Shaping a nanobody against exodeoxyribonuclease V alpha

Our starting design is a 113-residue nanobody, set against a sequence from the alpha subunit of exodeoxyribonuclease V of Pseudomonadota.

Target: MKTSSNLPHNTDHPQEKLQGSVERVTFHSESSGFCVLRVKVKGQRELITVIGSAASATAGEYIDCLGFWVNDRQHGQQFKTVSIKIVPPTTAKAV

Starting design: QVQLQESGGGLVQPGGSLRLSCAASGTSIGLYALGWYRQAPGKERELVASIEPNGITEYAESVEGRFTISRDNVKNTLYLQMNSLKPEDTAMYYCRDYIYDSWGQGTQVTVSS

Here is the predicted structure of the unmutated complex.
């Protein structure tokens, strides 16, 4: 046991997973990749605001995110990401 | 809820300068992606400048080199420094929070002799 009451590398901020389809891209910077996405997540009635960085951001893409839920009384529930991966469609490529 | 309040507009002669301010409340400034937009009579609202939480900025071509967006994390305030103003810059100027898609009320900038 030691620093900040943990195994210093493994317990500082446990990450969570979020998967869903991008319904809308509210903001995307092509220069930095910073983005704000509205994401449809299975099991969630409302769209989830996802904040992160991605080289491209397109409505209709399926994404796999690592990050943290942030509960803000004024702005609702948000998912701040450490990483965003675009997951290819599972269906065979058309043509 | 995010509250945005613009100020600093006014009447100025061509070649003059103004600094617009947008005071934000309801969350810490580090959570915001923010921008300035403007709308001239009879035209659509257009992006002027944007700033990300990490400080990266982007500008419309029509204002690049003349306008500077900046942010003061201590005051939780967004700024737009406008130099070398032209009559074409006459518009209502708005700040926007991209995370919650919120807009301020606007501040009028009028550039005329």
């Amino acid at each position: 046991m030691k620093t900040s009451s943990n195994l210093p590398h493994n317990t500082d901020h446990p990450q969570e997973k979020l998967q869903g389809s991008v319904e809308r891209v509210t903001f995307h910077s092509e220069s930095s990749g910073f983005c704000v996405l509205r994401v449809k997540v299975k099991g969630q009635r409302e769209l989830i605001t996802v904040i992160g960085s991605a080289a491209s951001a397109t409505a209709g893409e399926y994404i796999d995110c690592l990050g943290f839920w942030v509960n803000d009384r004024q702005h609702g529930q948000q998912f701040k990401t450490v990483s965003i991966k675009i997951v290819p469609p599972t269906t065979a490529k058309a043509v | 809820q995010v509250q945005l309040q613009e100020s600093g507009g006014g009447l100025v002669q061509p070649g003059g300068s103004l600094r617009l301010s947008c005071a934000a409340s309801g969350t810490s400034i580090g959570l915001y992606a923010l921008g300035w937009y403007r709308q001239a009579p009879g035209k659509e609202r257009e992006l002027v400048a944007s700033i990300e939480p990490n400080g990266i900025t982007e500008y419309a071509e029509s204002v690049e080199g003349r306008f500077t967006i900046s942010r003061d994390n201590v005051k939780n305030t967004l700024y737009l420094q406008m130099n070398s103003l032209k009559p074409e810059d006459t518009a209502m100027y708005y700040c926007r929070d991209y995370i919650y898609d919120s807009w301020g009320q606007g501040t009028q900038v009028t550039v005329s002799s």

All structures here are computed, and every verdict on binding is a prediction drawn from a modelled interface, not a measurement. Numbering runs sequentially along each chain, with no antibody scheme.

The nanobody sits on target strands and an adjoining loop. Its A33 (CDR1) and P53 (CDR2) rest on target F34, while CDR2 residues E52 and E58 hydrogen-bond to target serines. From CDR3, Y98, I99 and Y100 meet target F27, I51 and H75 respectively. Each round makes swaps in the reference, the best binder so far, which is initially this design.

1. Consider Y98D/Y100K, replacing CDR3 tyrosines that lie against target F27 and H75. Relative to the reference, predicted affinity is lowered. The variant has no reliable placement, perhaps because charged side chains substitute poorly for rings at these contacts.

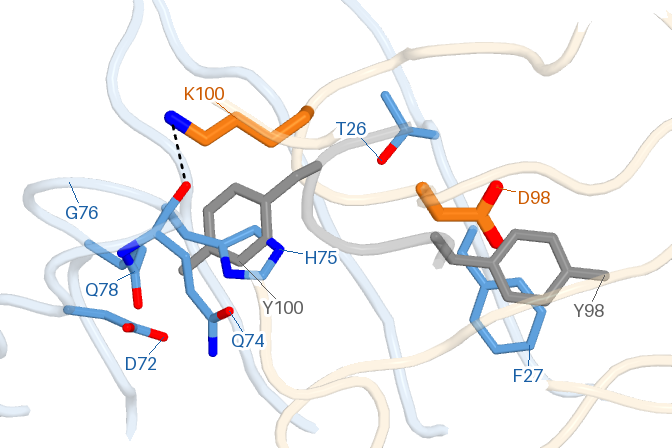
Y98D/Y100K near target F27 and H75, with old side chains gray, new ones orange and target residues blue. Only one of the repeated predictions is pictured each time, with dashes for its possible hydrogen bonds; some don't hold up in repeat predictions, and the text doesn't count them.

2. In G26L/I99P, the CDR1 glycine has no steady partner, while I99 touches target I51. The variant is expected to rank below the reference as a binder. Its position is uncertain; proline may disturb CDR3, since it restricts the backbone and lacks an amide hydrogen.

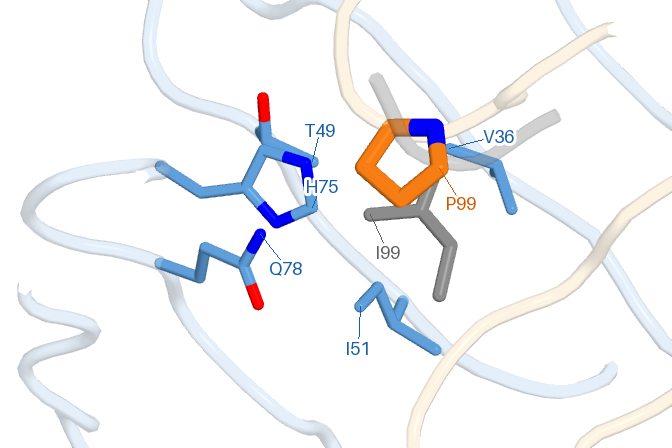
I99P beside target V36, T49 and I51.

3. G26Y/E52W changes that glycine along with E52, which lies against target F27 and F34 and hydrogen-bonds to target S29 and S32. The computed binding call is a loss. No clear arrangement emerges, and tryptophan plausibly crowds a site suited to a smaller hydrogen-bond acceptor.

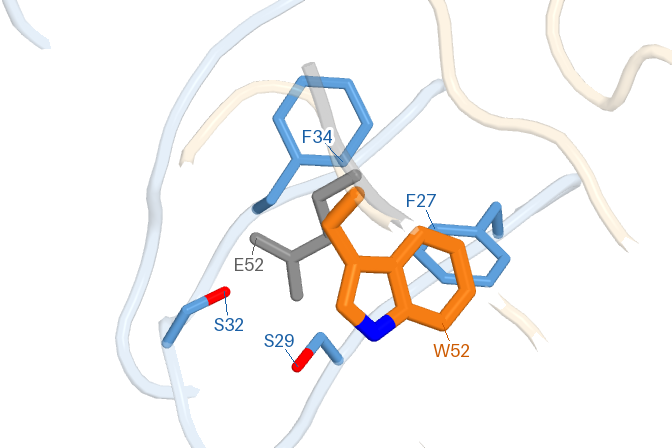
E52W, overlaid on the reference pose, with target F27, S29, S32 and F34.

4. T27L/Y32F alters CDR1, where T27 grazes target Q74 and Y32 has no lasting contact. All told, the variant is predicted to bind about as before. Neither new residue holds onto the target, so the added hydrophobicity probably goes unused.

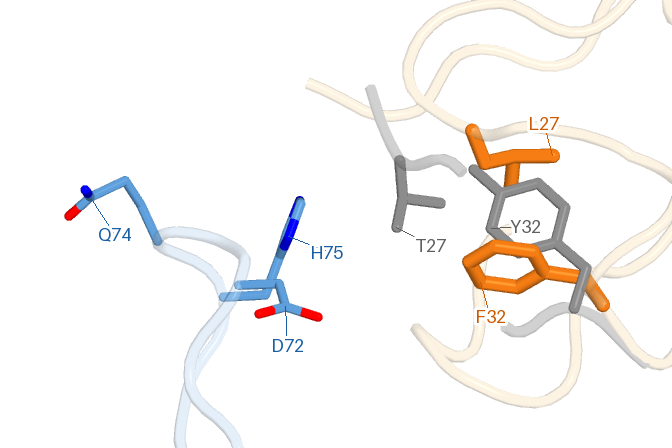
T27L/Y32F with target D72, Q74 and H75.

5. S50G/E52K removes a light touch on target F27 and reverses the charge of the residue bonded to target S29 and S32. Predicted binding suffers. The model cannot settle the complex, possibly because lysine cannot accept hydrogen bonds as a carboxylate does, though the glycine may contribute.

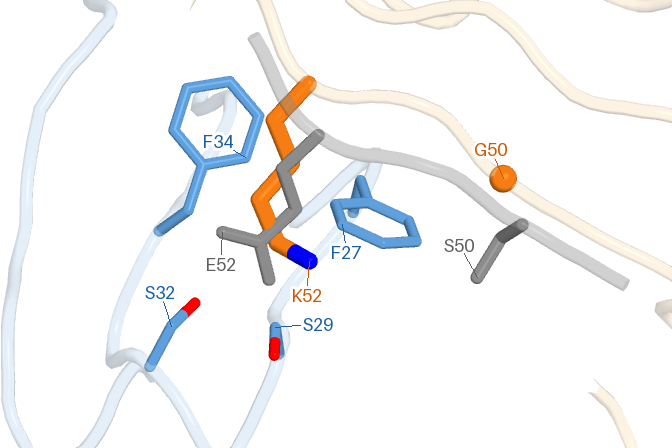
S50G/E52K near target F27, S29, S32 and F34.

6. Take G26Y/N54S/I99K, where only I99, against target I51, has a steady contact to give up. The combination is expected to hurt binding. No dependable pose results; putting a charge on a hydrophobic patch is a likely cost.

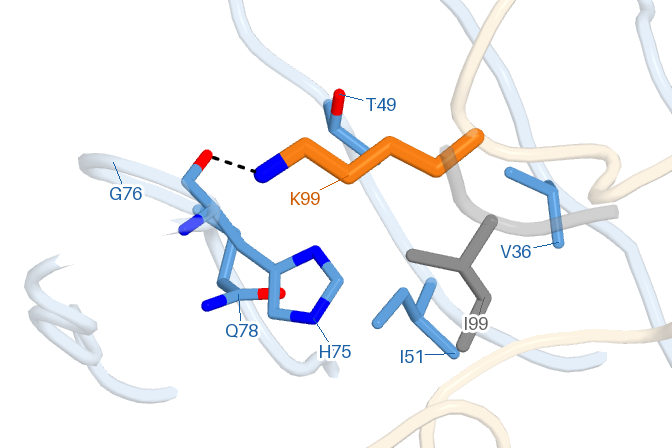
I99K with target V36, T49 and I51.

7. Consider A33M/E52W/I56S. Binder A33 and E52 both touch target F34, and I56 brushes target S31 and S32. Modelled affinity is lowered. The binder finds no convincing seat, perhaps because two enlarged side chains compete for room around that phenylalanine.

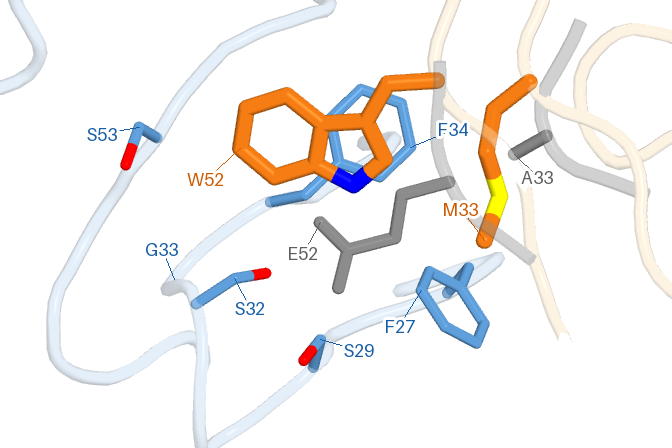
A33M/E52W around target F27, S32 and F34.

8. T27V/I99F changes the threonine that grazes target Q74 and the isoleucine on target I51. This variant is predicted to bind less well than the reference. Its placement is unresolved. Phenylalanine is hydrophobic too, so if position 99 is responsible, shape matters as well.

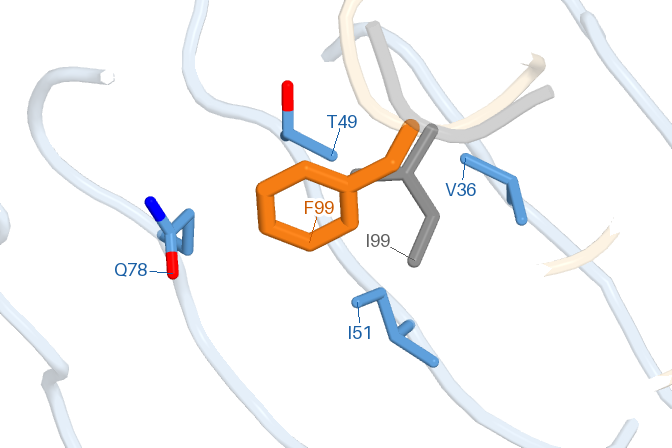
I99F beside target V36, T49 and I51.

9. In I56G/Y100H, the isoleucine skims target S31 and S32, and the tyrosine leans on target H75. The predicted call is essentially no change. Binder H100 keeps that contact and adds a hydrogen bond to target D72, but G56 has no steady partner and binder E58 loses its bond to target S31. These effects may cancel.

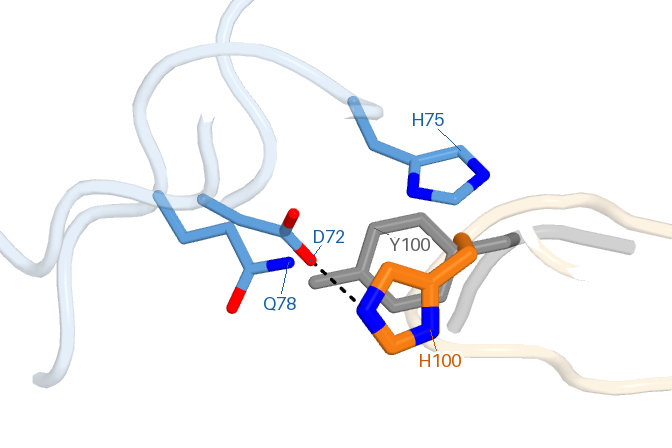
Y100H with target D72, H75 and Q78.

10. G26M/L31W replaces the uninvolved glycine and a CDR1 leucine that just reaches target K80. Overall, the variant is computed to bind much like the reference. Binder W31 lies against that lysine and M26 stays free; the extra nonpolar contact apparently earns little.

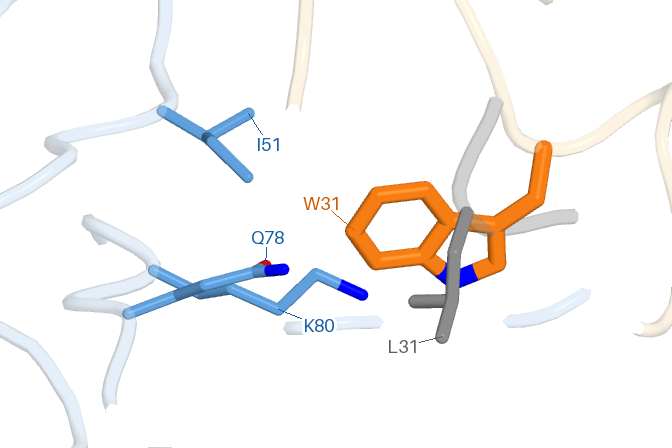
L31W near target I51, Q78 and K80.

11. L31D/E52D/I56V changes the leucine near target K80, the glutamate bonded to target S29 and S32, and the isoleucine skimming the target's serine loop. Predicted binding improves, and this becomes the reference. Binder D31 forms a salt bridge with target K80. The shorter D52 keeps target F27, F34 and S32, though not the bond to S29. Binder V56 settles against target S32, and E58 gains a hydrogen bond to the backbone of target E30. The charge pair is an attractive explanation, but no swap is isolated.

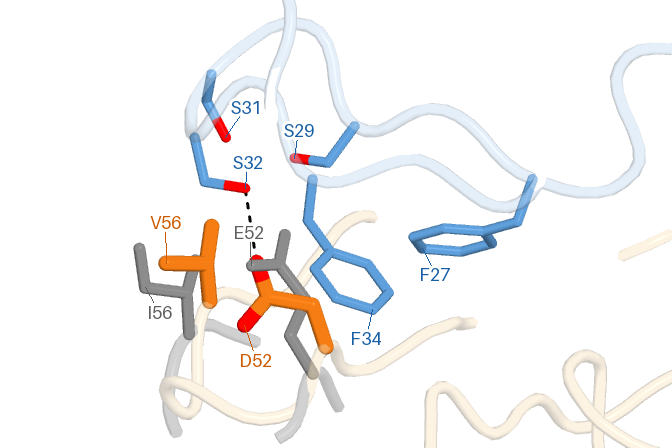
E52D/I56V with target F27, S29, S31, S32 and F34.

12. Now take S28P/E58K. Binder S28 has no steady partner, whereas E58 hydrogen-bonds to target S29, S31 and the E30 backbone. Expected binding hardly changes. Neither new residue engages the target, and binder S50 and V56 lose their contacts with target F27 and S32. However, binder D52 gains a bond to target S29 and N54 meets target S32, which may compensate.

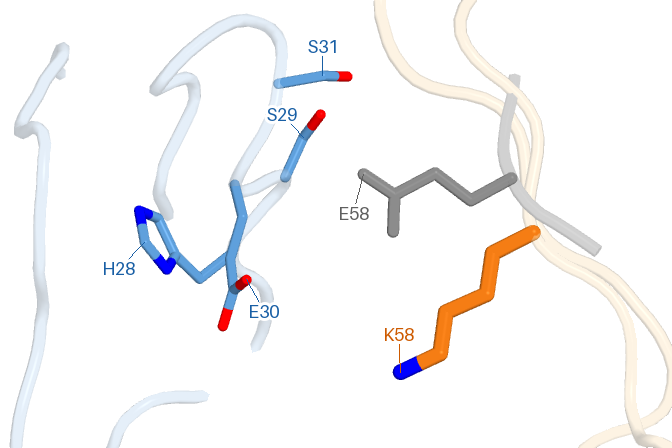
E58K near target S29, E30 and S31.

13. Consider D31G/P53K, replacing the salt-bridge partner of target K80 and the proline on target F34. Predicted affinity falls. The pose becomes uncertain, and either the lost charge pair or the lost compact ring could be responsible.

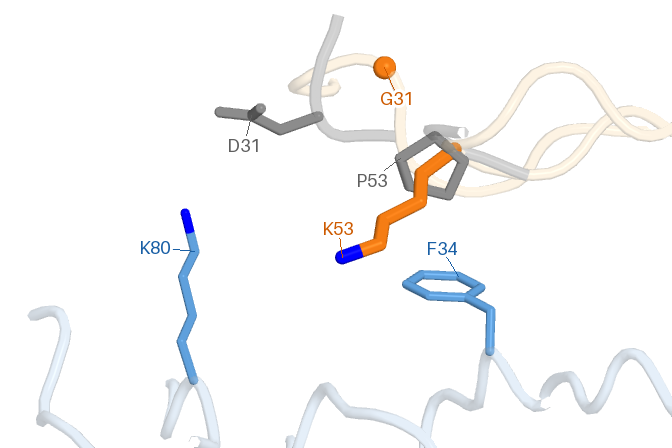
D31G/P53K with target F34 and K80.

14. Y32D/E58K pairs a tyrosine lacking steady contact with the glutamate bonded to the target's serine loop. The variant is predicted to rank far above the reference, and replaces it. Neither D32 nor K58 steadily touches the target. Binder D52 regains its bond to target S29, while S50 and V56 lose their contacts, much as in round 12. That comparison points toward Y32D, although S28P could have masked a benefit of E58K. The contacts do not explain so large a gain.

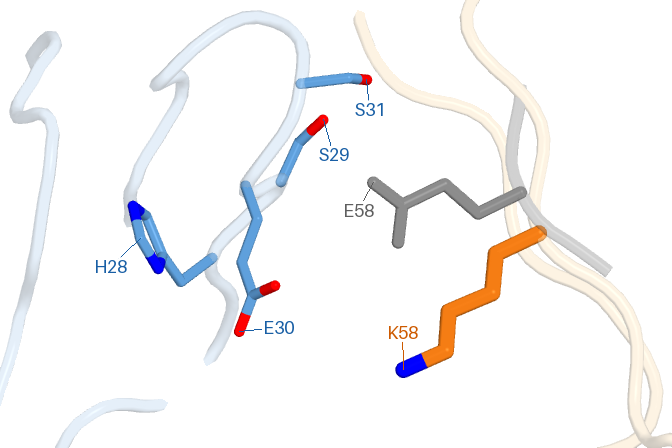
E58K with target H28, S29, E30 and S31.

15. In P53W/R96N/I99Q, P53 rests on target F34 and R96, in CDR3, grazes target T26. Binder I99 by now touches target V36 and I51, and its backbone hydrogen-bonds to target R38. The computed call is a large loss. No trustworthy pose remains; bulk at 53 and polarity at 99 may each spoil a close hydrophobic fit.

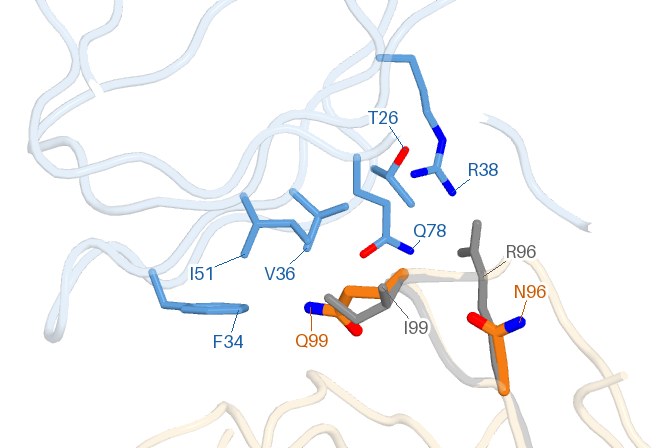
R96N/I99Q, overlaid on the reference pose, near target T26, V36, R38 and I51.

16. G26L/D101G changes the free CDR1 glycine and a CDR3 aspartate salt-bridged to target R38. All told, the variant is predicted to bind more strongly, and becomes the reference. Binder L26 makes no steady contact and G101 only brushes target R38, so contacts do not account for the gain. Glycine might let CDR3 settle better, but that is conjecture. The presence of G26L here also casts suspicion on I99P in round 2.

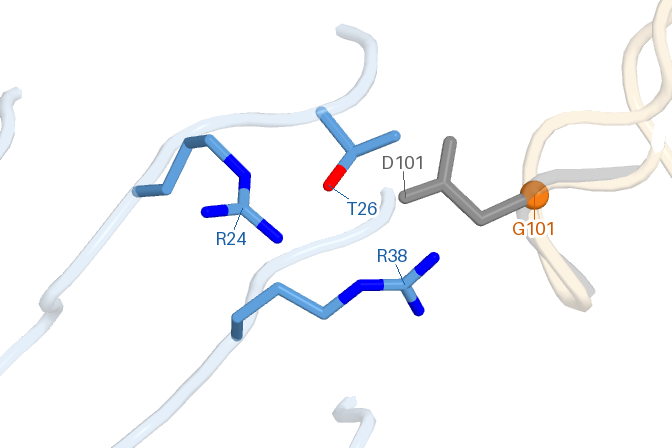
D101G near target R24, T26 and R38.

17. P53Q/I99M/Y100W replaces the proline on target F34, the isoleucine on target V36 and I51, and the tyrosine on target H75 and Q78. Predicted binding suffers badly. The complex has no well-defined arrangement, suggesting that at least one of these sites is particular about side-chain shape.

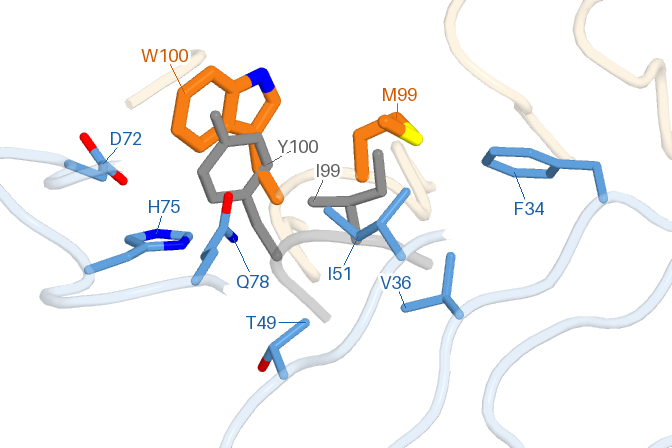
I99M/Y100W with target V36, I51, H75 and Q78.

The best design comes from round 16 and is predicted to bind far better than the start, with a confidently modelled interface. It carries G26L/L31D/Y32D/E52D/I56V/E58K/D101G.

Final design: QVQLQESGGGLVQPGGSLRLSCAASLTSIGDDALGWYRQAPGKERELVASIDPNGVTKYAESVEGRFTISRDNVKNTLYLQMNSLKPEDTAMYYCRDYIYGSWGQGTQVTVSS

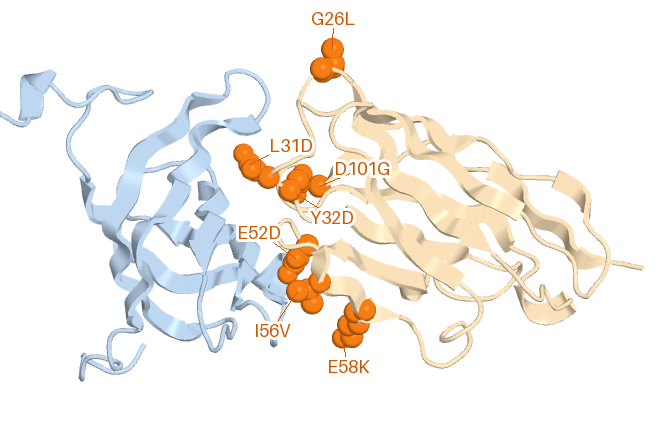
The final complex, with the target pale blue, the binder pale orange and side chains that differ from the start as orange spheres.

What does this target want? The predictions favor compact binder residues around its F27 and F34: A33, P53 and an acid at 52, where aspartate also hydrogen-bonds to target S29 and S32. They favor an aspartate at binder 31, facing target K80. In CDR3, they favor Y98 against target T26 and F27 and I99 against target V36 and I51, both with backbone hydrogen bonds to target R38. Binder 100 suits tyrosine, or apparently histidine, beside target H75, which binder Q1 also touches.

The predictions disfavor bulk or positive charge at binder 52 and every replacement tried at 53 and 99, although these always came with other swaps. They also favor keeping Y32D/E58K and G26L/D101G, even though both pairs give up polar contacts: a hydrogen bond or salt bridge in a model is not necessarily worth preserving.